Scientist: An arginine in one of the target's loops has four binder side chains gathered around it. The target is a PARP-type domain-containing protein from a Rhodothermales bacterium, and the binder is an 81-residue minibinder.

The target sequence is: MATYATEIASSGRSKCRGCERSIAKGDVRLGETMMNPRVDRETTFWYHPLCAAYKRPPAILEFLEQGGELEDADRLRQIAEVSEAHPRMARLHVAHVAPSGRATCRACRETIAKDDWRISVVFFEDGYLNPAGYIHAGCVEAYAETTESAMDRVKLFNPELTQAELEMLAESVEG

The starting binder is: DEIREEIKRLFYALMAVPDPIKQFEELLRFLRENAGEDESLQRLLRYVERYFSNYQASDPIMRKLVIENLESFMKDFLGID

Structure prediction before any mutation:
Amino acid sequence: MATYATEIASSGRSKCRGCERSIAKGDVRLGETMMNPRVDRETTFWYHPLCAAYKRPPAILEFLEQGGELEDADRLRQIAEVSEAHPRMARLHVAHVAPSGRATCRACRETIAKDDWRISVVFFEDGYLNPAGYIHAGCVEAYAETTESAMDRVKLFNPELTQAELEMLAESVEG
Amino acid sequence: DEIREEIKRLFYALMAVPDPIKQFEELLRFLRENAGEDESLQRLLRYVERYFSNYQASDPIMRKLVIENLESFMKDFLGID
Repeated sequence: MATYATEIASSGRSKCRGCERSIAKGDVRLGETMMNPRVDRETTFWYHPLCAAYKRPPAILEFLEQGGELEDADRLRQIAEVSEAHPRMARLHVAHVAPSGRATCRACRETIAKDDWRISVVFFEDGYLNPAGYIHAGCVEAYAETTESAMDRVKLFNPELTQAELEMLAESVEG
Repeated sequence: DEIREEIKRLFYALMAVPDPIKQFEELLRFLRENAGEDESLQRLLRYVERYFSNYQASDPIMRKLVIENLESFMKDFLGID
């Protein structure tokens, strides 16, 4: 059983477990405190609220159900509900151009050619992101049974992609 | 104690290099030799073995994600920031 709380980050040293980037000093962080089976003691996993909505929907939904307050709560709830309804969509993480032709798409089981856009799949387990291969960008619908919010998710987890790259990727994803 | 401090040292050495195969091997050797019947250290050993296996099976992009995941896990285990 987990407990949830928010606080203002007092330093920039905590890492969001949804995106693995630092939570800036002064930003709101959402904490999920639960038994961590990997270390056999309680651990608080910290998140940017938006990253939690995409990767750890219970942290948003249960916190809000308890009467917790968050900026943009209605939006965060909606995102978390989509993520909970589409667990495979929640696994989509890093997007990039394939550097070789060696990876196999988890959706269609075909080789991902060098220079094709691909998206990494991660399993979020016990507070940790566990890498688990790739899909073609064009296989999002086949993999996740929807493309709803896929590009919003990609943009959040890939902040270094240019607008032109996002548009190219969206053509493949949304096709 | 001395075991915990050596695990920290080996962890930081692993994080300091771009291709830490030798550092994984050194950490695993130390854990195998020193875990004994300590359940916590045996658990650490099992997870580090999984991370190393995943690392060796992964391309360079996935290896980066494995190392980031290992870092989070080791910091949680050791209780450090």

How do they meet?

Colleague: That arginine, R38, touches the binder's R43, Y47 and Y51 on helix 3 and F73 on helix 4. Helix 4 also lies across the target's strands and neighboring loops. These structures and effects all come from prediction, with no binding measured.

Scientist: What does E68L/F77L do in helix 4?

Colleague: It is predicted to impair binding. L68 still touches the target's E20 and adds a backbone hydrogen bond to K15, while L77 keeps the phenylalanine's contacts with V39 and R41. The binder's N69 loses its hydrogen bond to N130, but the contacts don't clearly explain the decline.

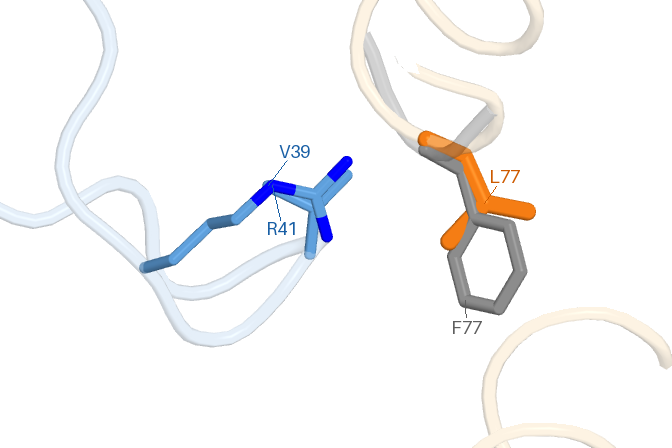
F77L beside target V39 and R41, with the old side chain gray, the new one orange and target residues blue. Dashes in these pictures mark polar contacts in a single prediction; the discussion ignores those that don't recur across predictions.

Scientist: And R43P, in helix 3?

Colleague: Predicted binding is impaired. The arginine rests against the target's R38 and D40, whereas proline only grazes R38. The lost reach probably matters, and proline may also strain the helix.

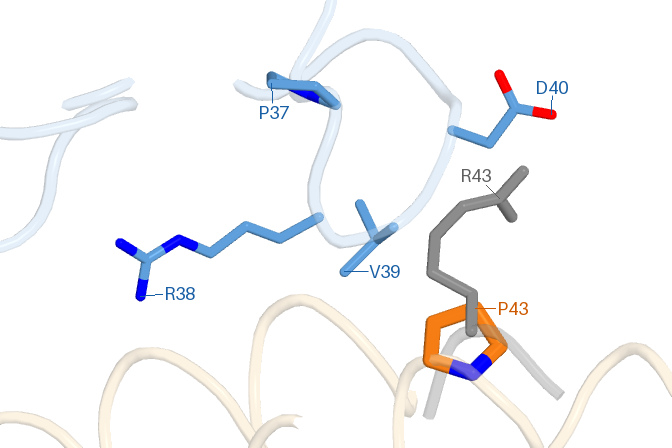
R43P with target residues P37 through D40.

Scientist: What about D76I/D81Q?

Colleague: The pair is predicted to impair binding. D76, in helix 4, forms a salt bridge with the target's R17 and a hydrogen bond to Y128. Isoleucine trades both for packing on V39 and T43, and the binder's S72 leaves K15 and Y128 for R17. Terminal residue 81 hardly reaches R13 either way. I suspect the lost polar contacts, though neither change is isolated.

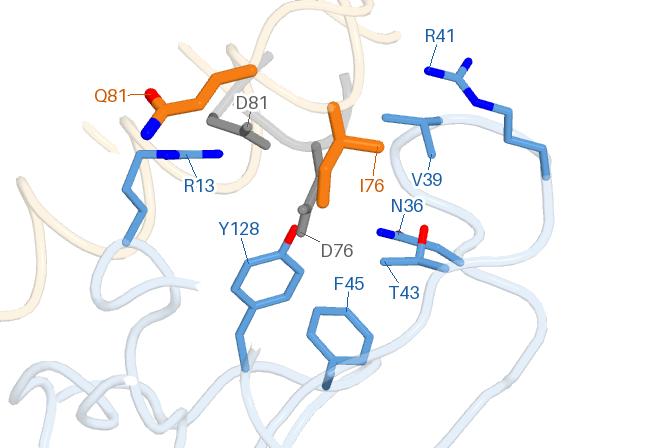
D76I/D81Q with target residues including R13, V39, T43 and Y128.

Scientist: How does E39P fare in helix 3?

Colleague: Predicted binding is essentially unchanged. Neither glutamate nor proline holds a steady target contact here, so there seems little to lose. We keep the starting design.

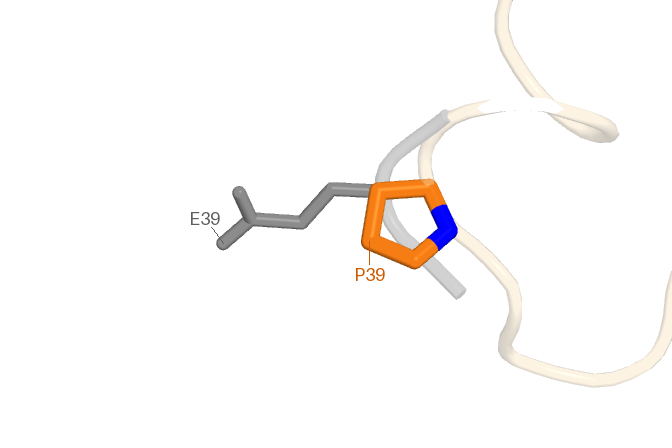
E39P, with no target residue near enough to draw.

Scientist: What happens with Y47G, further along that helix?

Colleague: It is predicted to impair binding severely. The tyrosine lies against the target's R38, and glycine has no side chain to replace it. An aromatic face suits arginine's flat, charged end, so that loss is a likely cause, perhaps compounded by a more flexible helix.

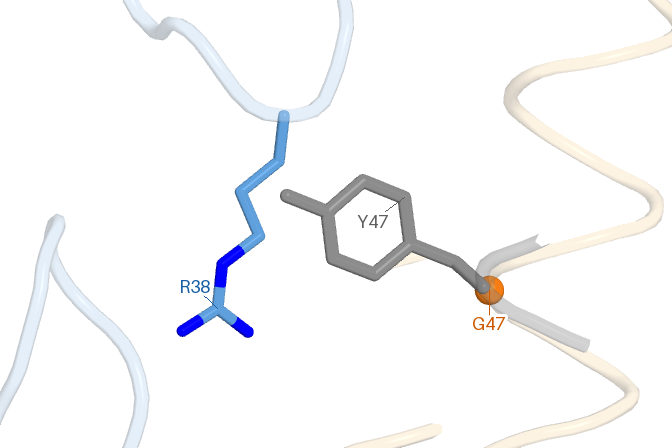
Y47G next to target R38.

Scientist: And M62I/D76I, both in helix 4?

Colleague: Together they are predicted to impair binding sharply. I76 again gives up its polar links to the target's R17 and Y128. M62 spreads over P131, G133 and Y134, while isoleucine misses G133. The drop exceeds that of D76I/D81Q, hinting that flexible methionine fits this strand better than a branched residue.

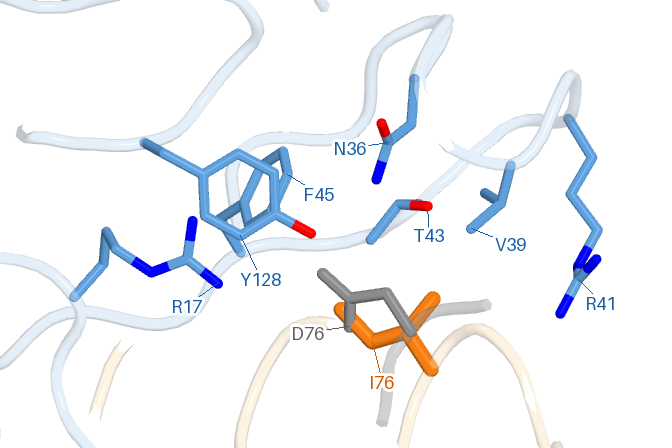
D76I among target residues including R17, V39, T43 and Y128.

Scientist: What does R43I do?

Colleague: This change is predicted to impair binding. Like proline, isoleucine loses the target's D40 and scarcely meets R38, and the binder's F73 also slips off V39. Since isoleucine can sit comfortably in a helix, the common problem seems to be losing arginine's length, and possibly its attraction to D40.

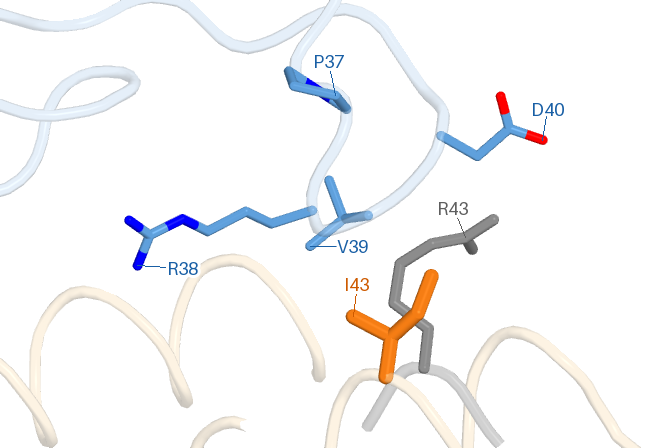
R43I beside the target loop around R38 and D40.

Scientist: How about S72N, in helix 4?

Colleague: That is predicted to improve binding. Serine hydrogen-bonds to the target's K15 and touches Y128. Asparagine keeps both, adds a hydrogen bond to E20 and leans on R17. Its longer amide can donate and accept hydrogen bonds at once, which plausibly suits this patch of mixed charges. It becomes the best design so far.

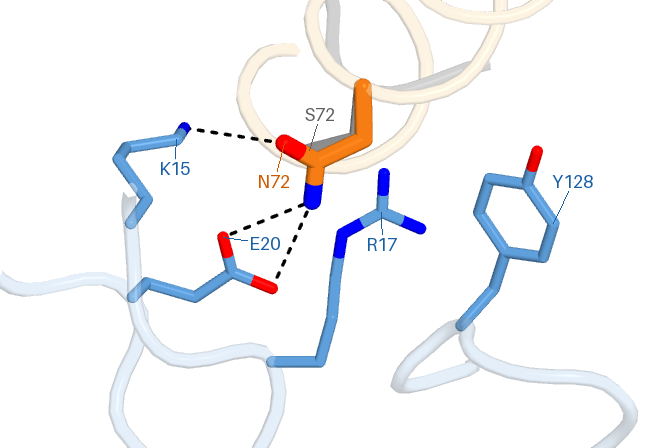
S72N with target K15, R17, E20 and Y128.

Scientist: What if M62W/L65Y is added to it, in the same helix?

Colleague: Binding is predicted to be impaired relative to the S72N design. Tryptophan retains methionine's contacts and adds the target's A132. Where leucine touches only P131, tyrosine also reaches H93, S120 and V122, hydrogen-bonding to S120. Those gains don't explain the result; two bulky rings may simply be hard to accommodate.

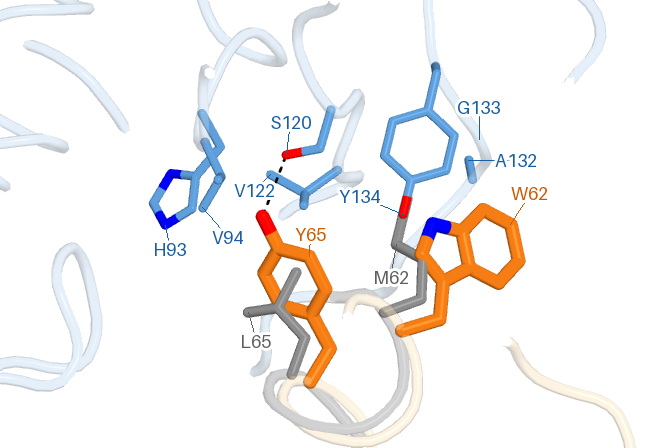
M62W/L65Y with target residues including H93, S120, V122 and A132.

Scientist: And I61D, near the start of helix 4?

Colleague: The prediction is a large impairment of binding. Isoleucine packs against the target's H96, and aspartate keeps that contact and even adds a hydrogen bond. Perhaps that bond cannot repay the cost of pulling a charged group away from water where a hydrophobic one sat.

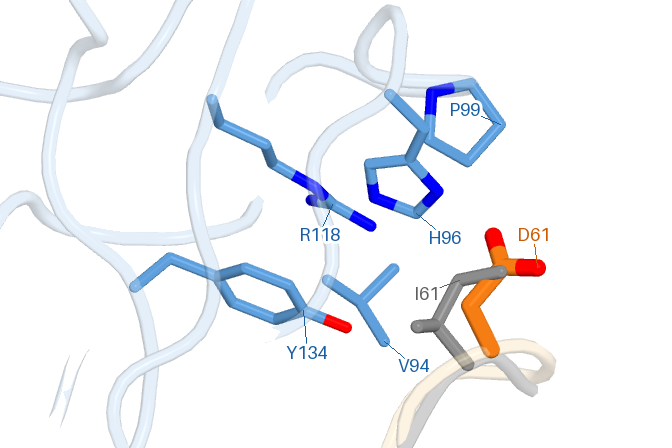
I61D near target V94, H96 and R118.

Scientist: What comes of I61D/D76P?

Colleague: It is predicted to impair binding greatly, and the binder's placement is too uncertain to read new contacts. The pair removes the hydrophobic partner of the target's H96 and the carboxylate that engages R17 and Y128. I61D alone already gives a large decline, so proline's share is unclear.

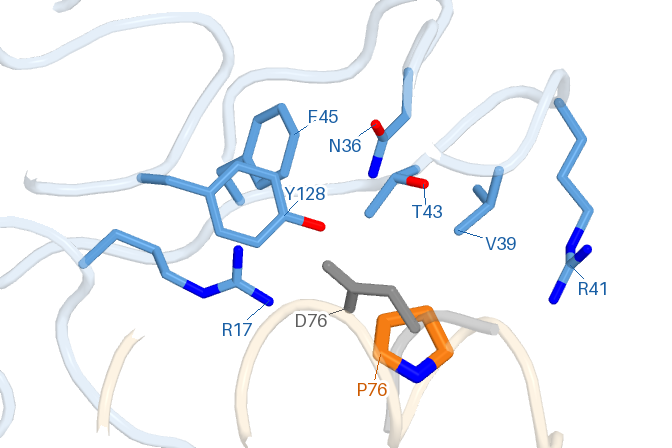
D76P, overlaid on the earlier design's pose, near target R17, R41 and Y128.

Scientist: What about F52Y, in helix 3?

Colleague: Binding is predicted to stay about level. Neither ring makes lasting contact with the target, so the added hydroxyl has no evident partner there. The S72N design remains the best so far.

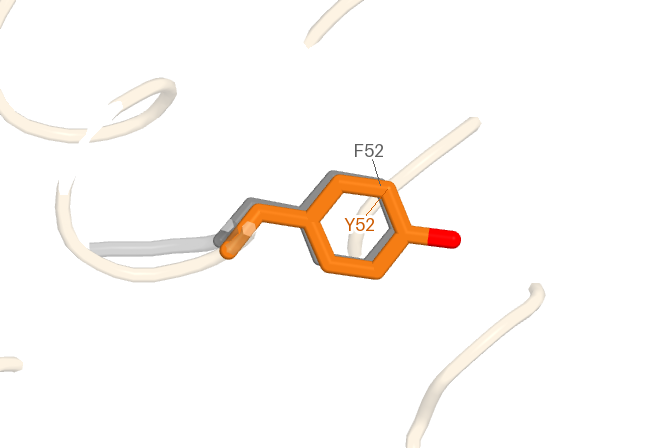
F52Y, with no target residue within drawing range.

Scientist: And D59E/F77Y?

Colleague: These leave predicted binding much the same. In the loop before helix 4, glutamate preserves aspartate's salt bridge to the target's R118 and hydrogen bond to Y134, though it no longer packs on that ring. Y77 keeps the contacts with V39 and R41. Both changes conserve the main chemistry, which may explain the tolerance. Neither is carried forward.

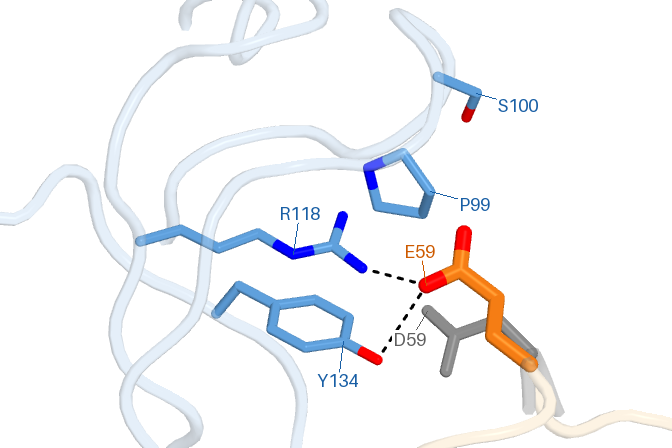
D59E beside target R118 and Y134.

Scientist: How does N69S/G79E turn out?

Colleague: The pair is predicted to improve binding. In helix 4, serine keeps asparagine's hydrogen bond to the target's L129 backbone, and the binder's V66 now meets P131. In the tail, glycine hardly contacts R41, while glutamate lies against it and forms a salt bridge. That charge pairing is a plausible source of the gain, though the changes aren't separated. Both join S72N in the best design so far.

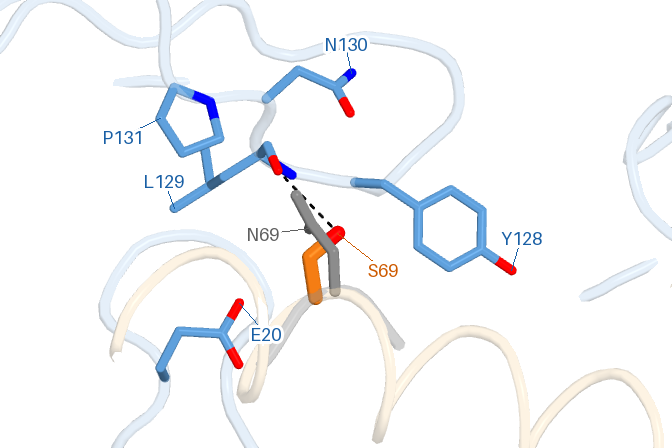
N69S with target residues including L129, N130 and P131.

Scientist: What does F73G do to that design?

Colleague: It is predicted to impair binding heavily. From helix 4, phenylalanine packs against both the target's R38 and Y128, and glycine only brushes them. The binder's R43 gains a hydrogen bond to the P37 backbone, but that apparently cannot offset the missing ring and a possibly looser helix.

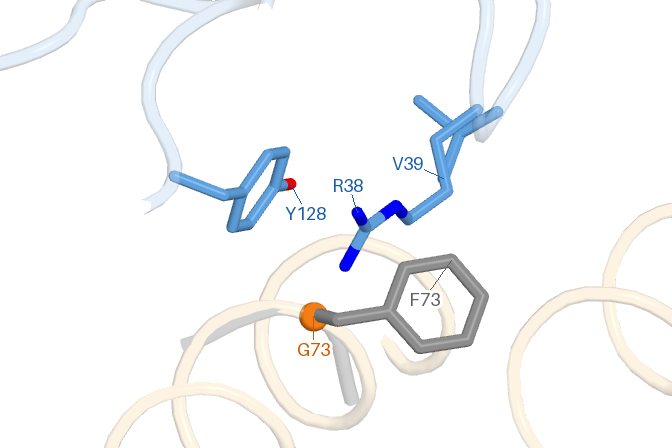
F73G with target R38, V39 and Y128.

Scientist: Which design comes out best overall?

Colleague: The one carrying N69S/S72N/G79E. It is predicted to bind better than the start, with a confidently modelled interface.

Its sequence is: DEIREEIKRLFYALMAVPDPIKQFEELLRFLRENAGEDESLQRLLRYVERYFSNYQASDPIMRKLVIESLENFMKDFLEID

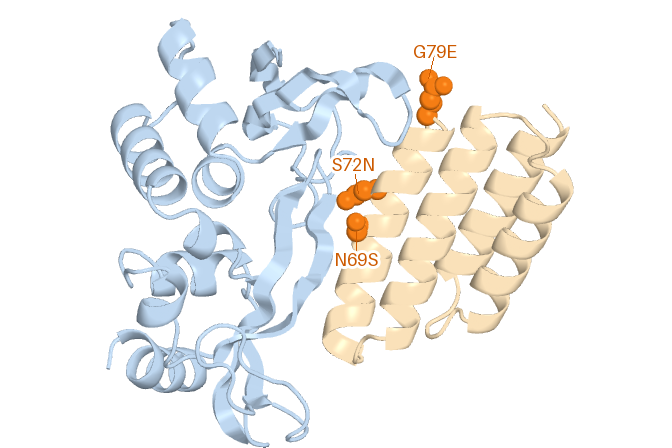
The final complex, with the target pale blue, the binder pale orange and side chains that differ from the start as orange spheres.

Scientist: So what does this target want from a binder?

Colleague: The predictions favor surrounding the target's R38 with aromatic rings at binder positions 47 and 73 and a long arginine at 43. Y51 hydrogen-bonds to it too, though that position is never varied. Along the strands, they favor hydrophobic I61 against H96, with M62 and L65 over P131.

The charged surroundings appear to want polar partners: asparagine at 72 between the target's K15 and E20, and acids at 59, 76 and 79 facing R118, R17 and R41. Serine suffices at 69 to reach the L129 backbone. Support for positions 59, 62, 65, 69, 76 and 79 comes only from paired changes.

The predictions argue against glycine at 47 or 73, proline or isoleucine at 43, aspartate at 61, replacing the acid at 76, and large rings at 62 and 65 together. Extra contacts alone don't ensure better predicted binding; each side chain's size and chemistry also need to suit its patch of the target.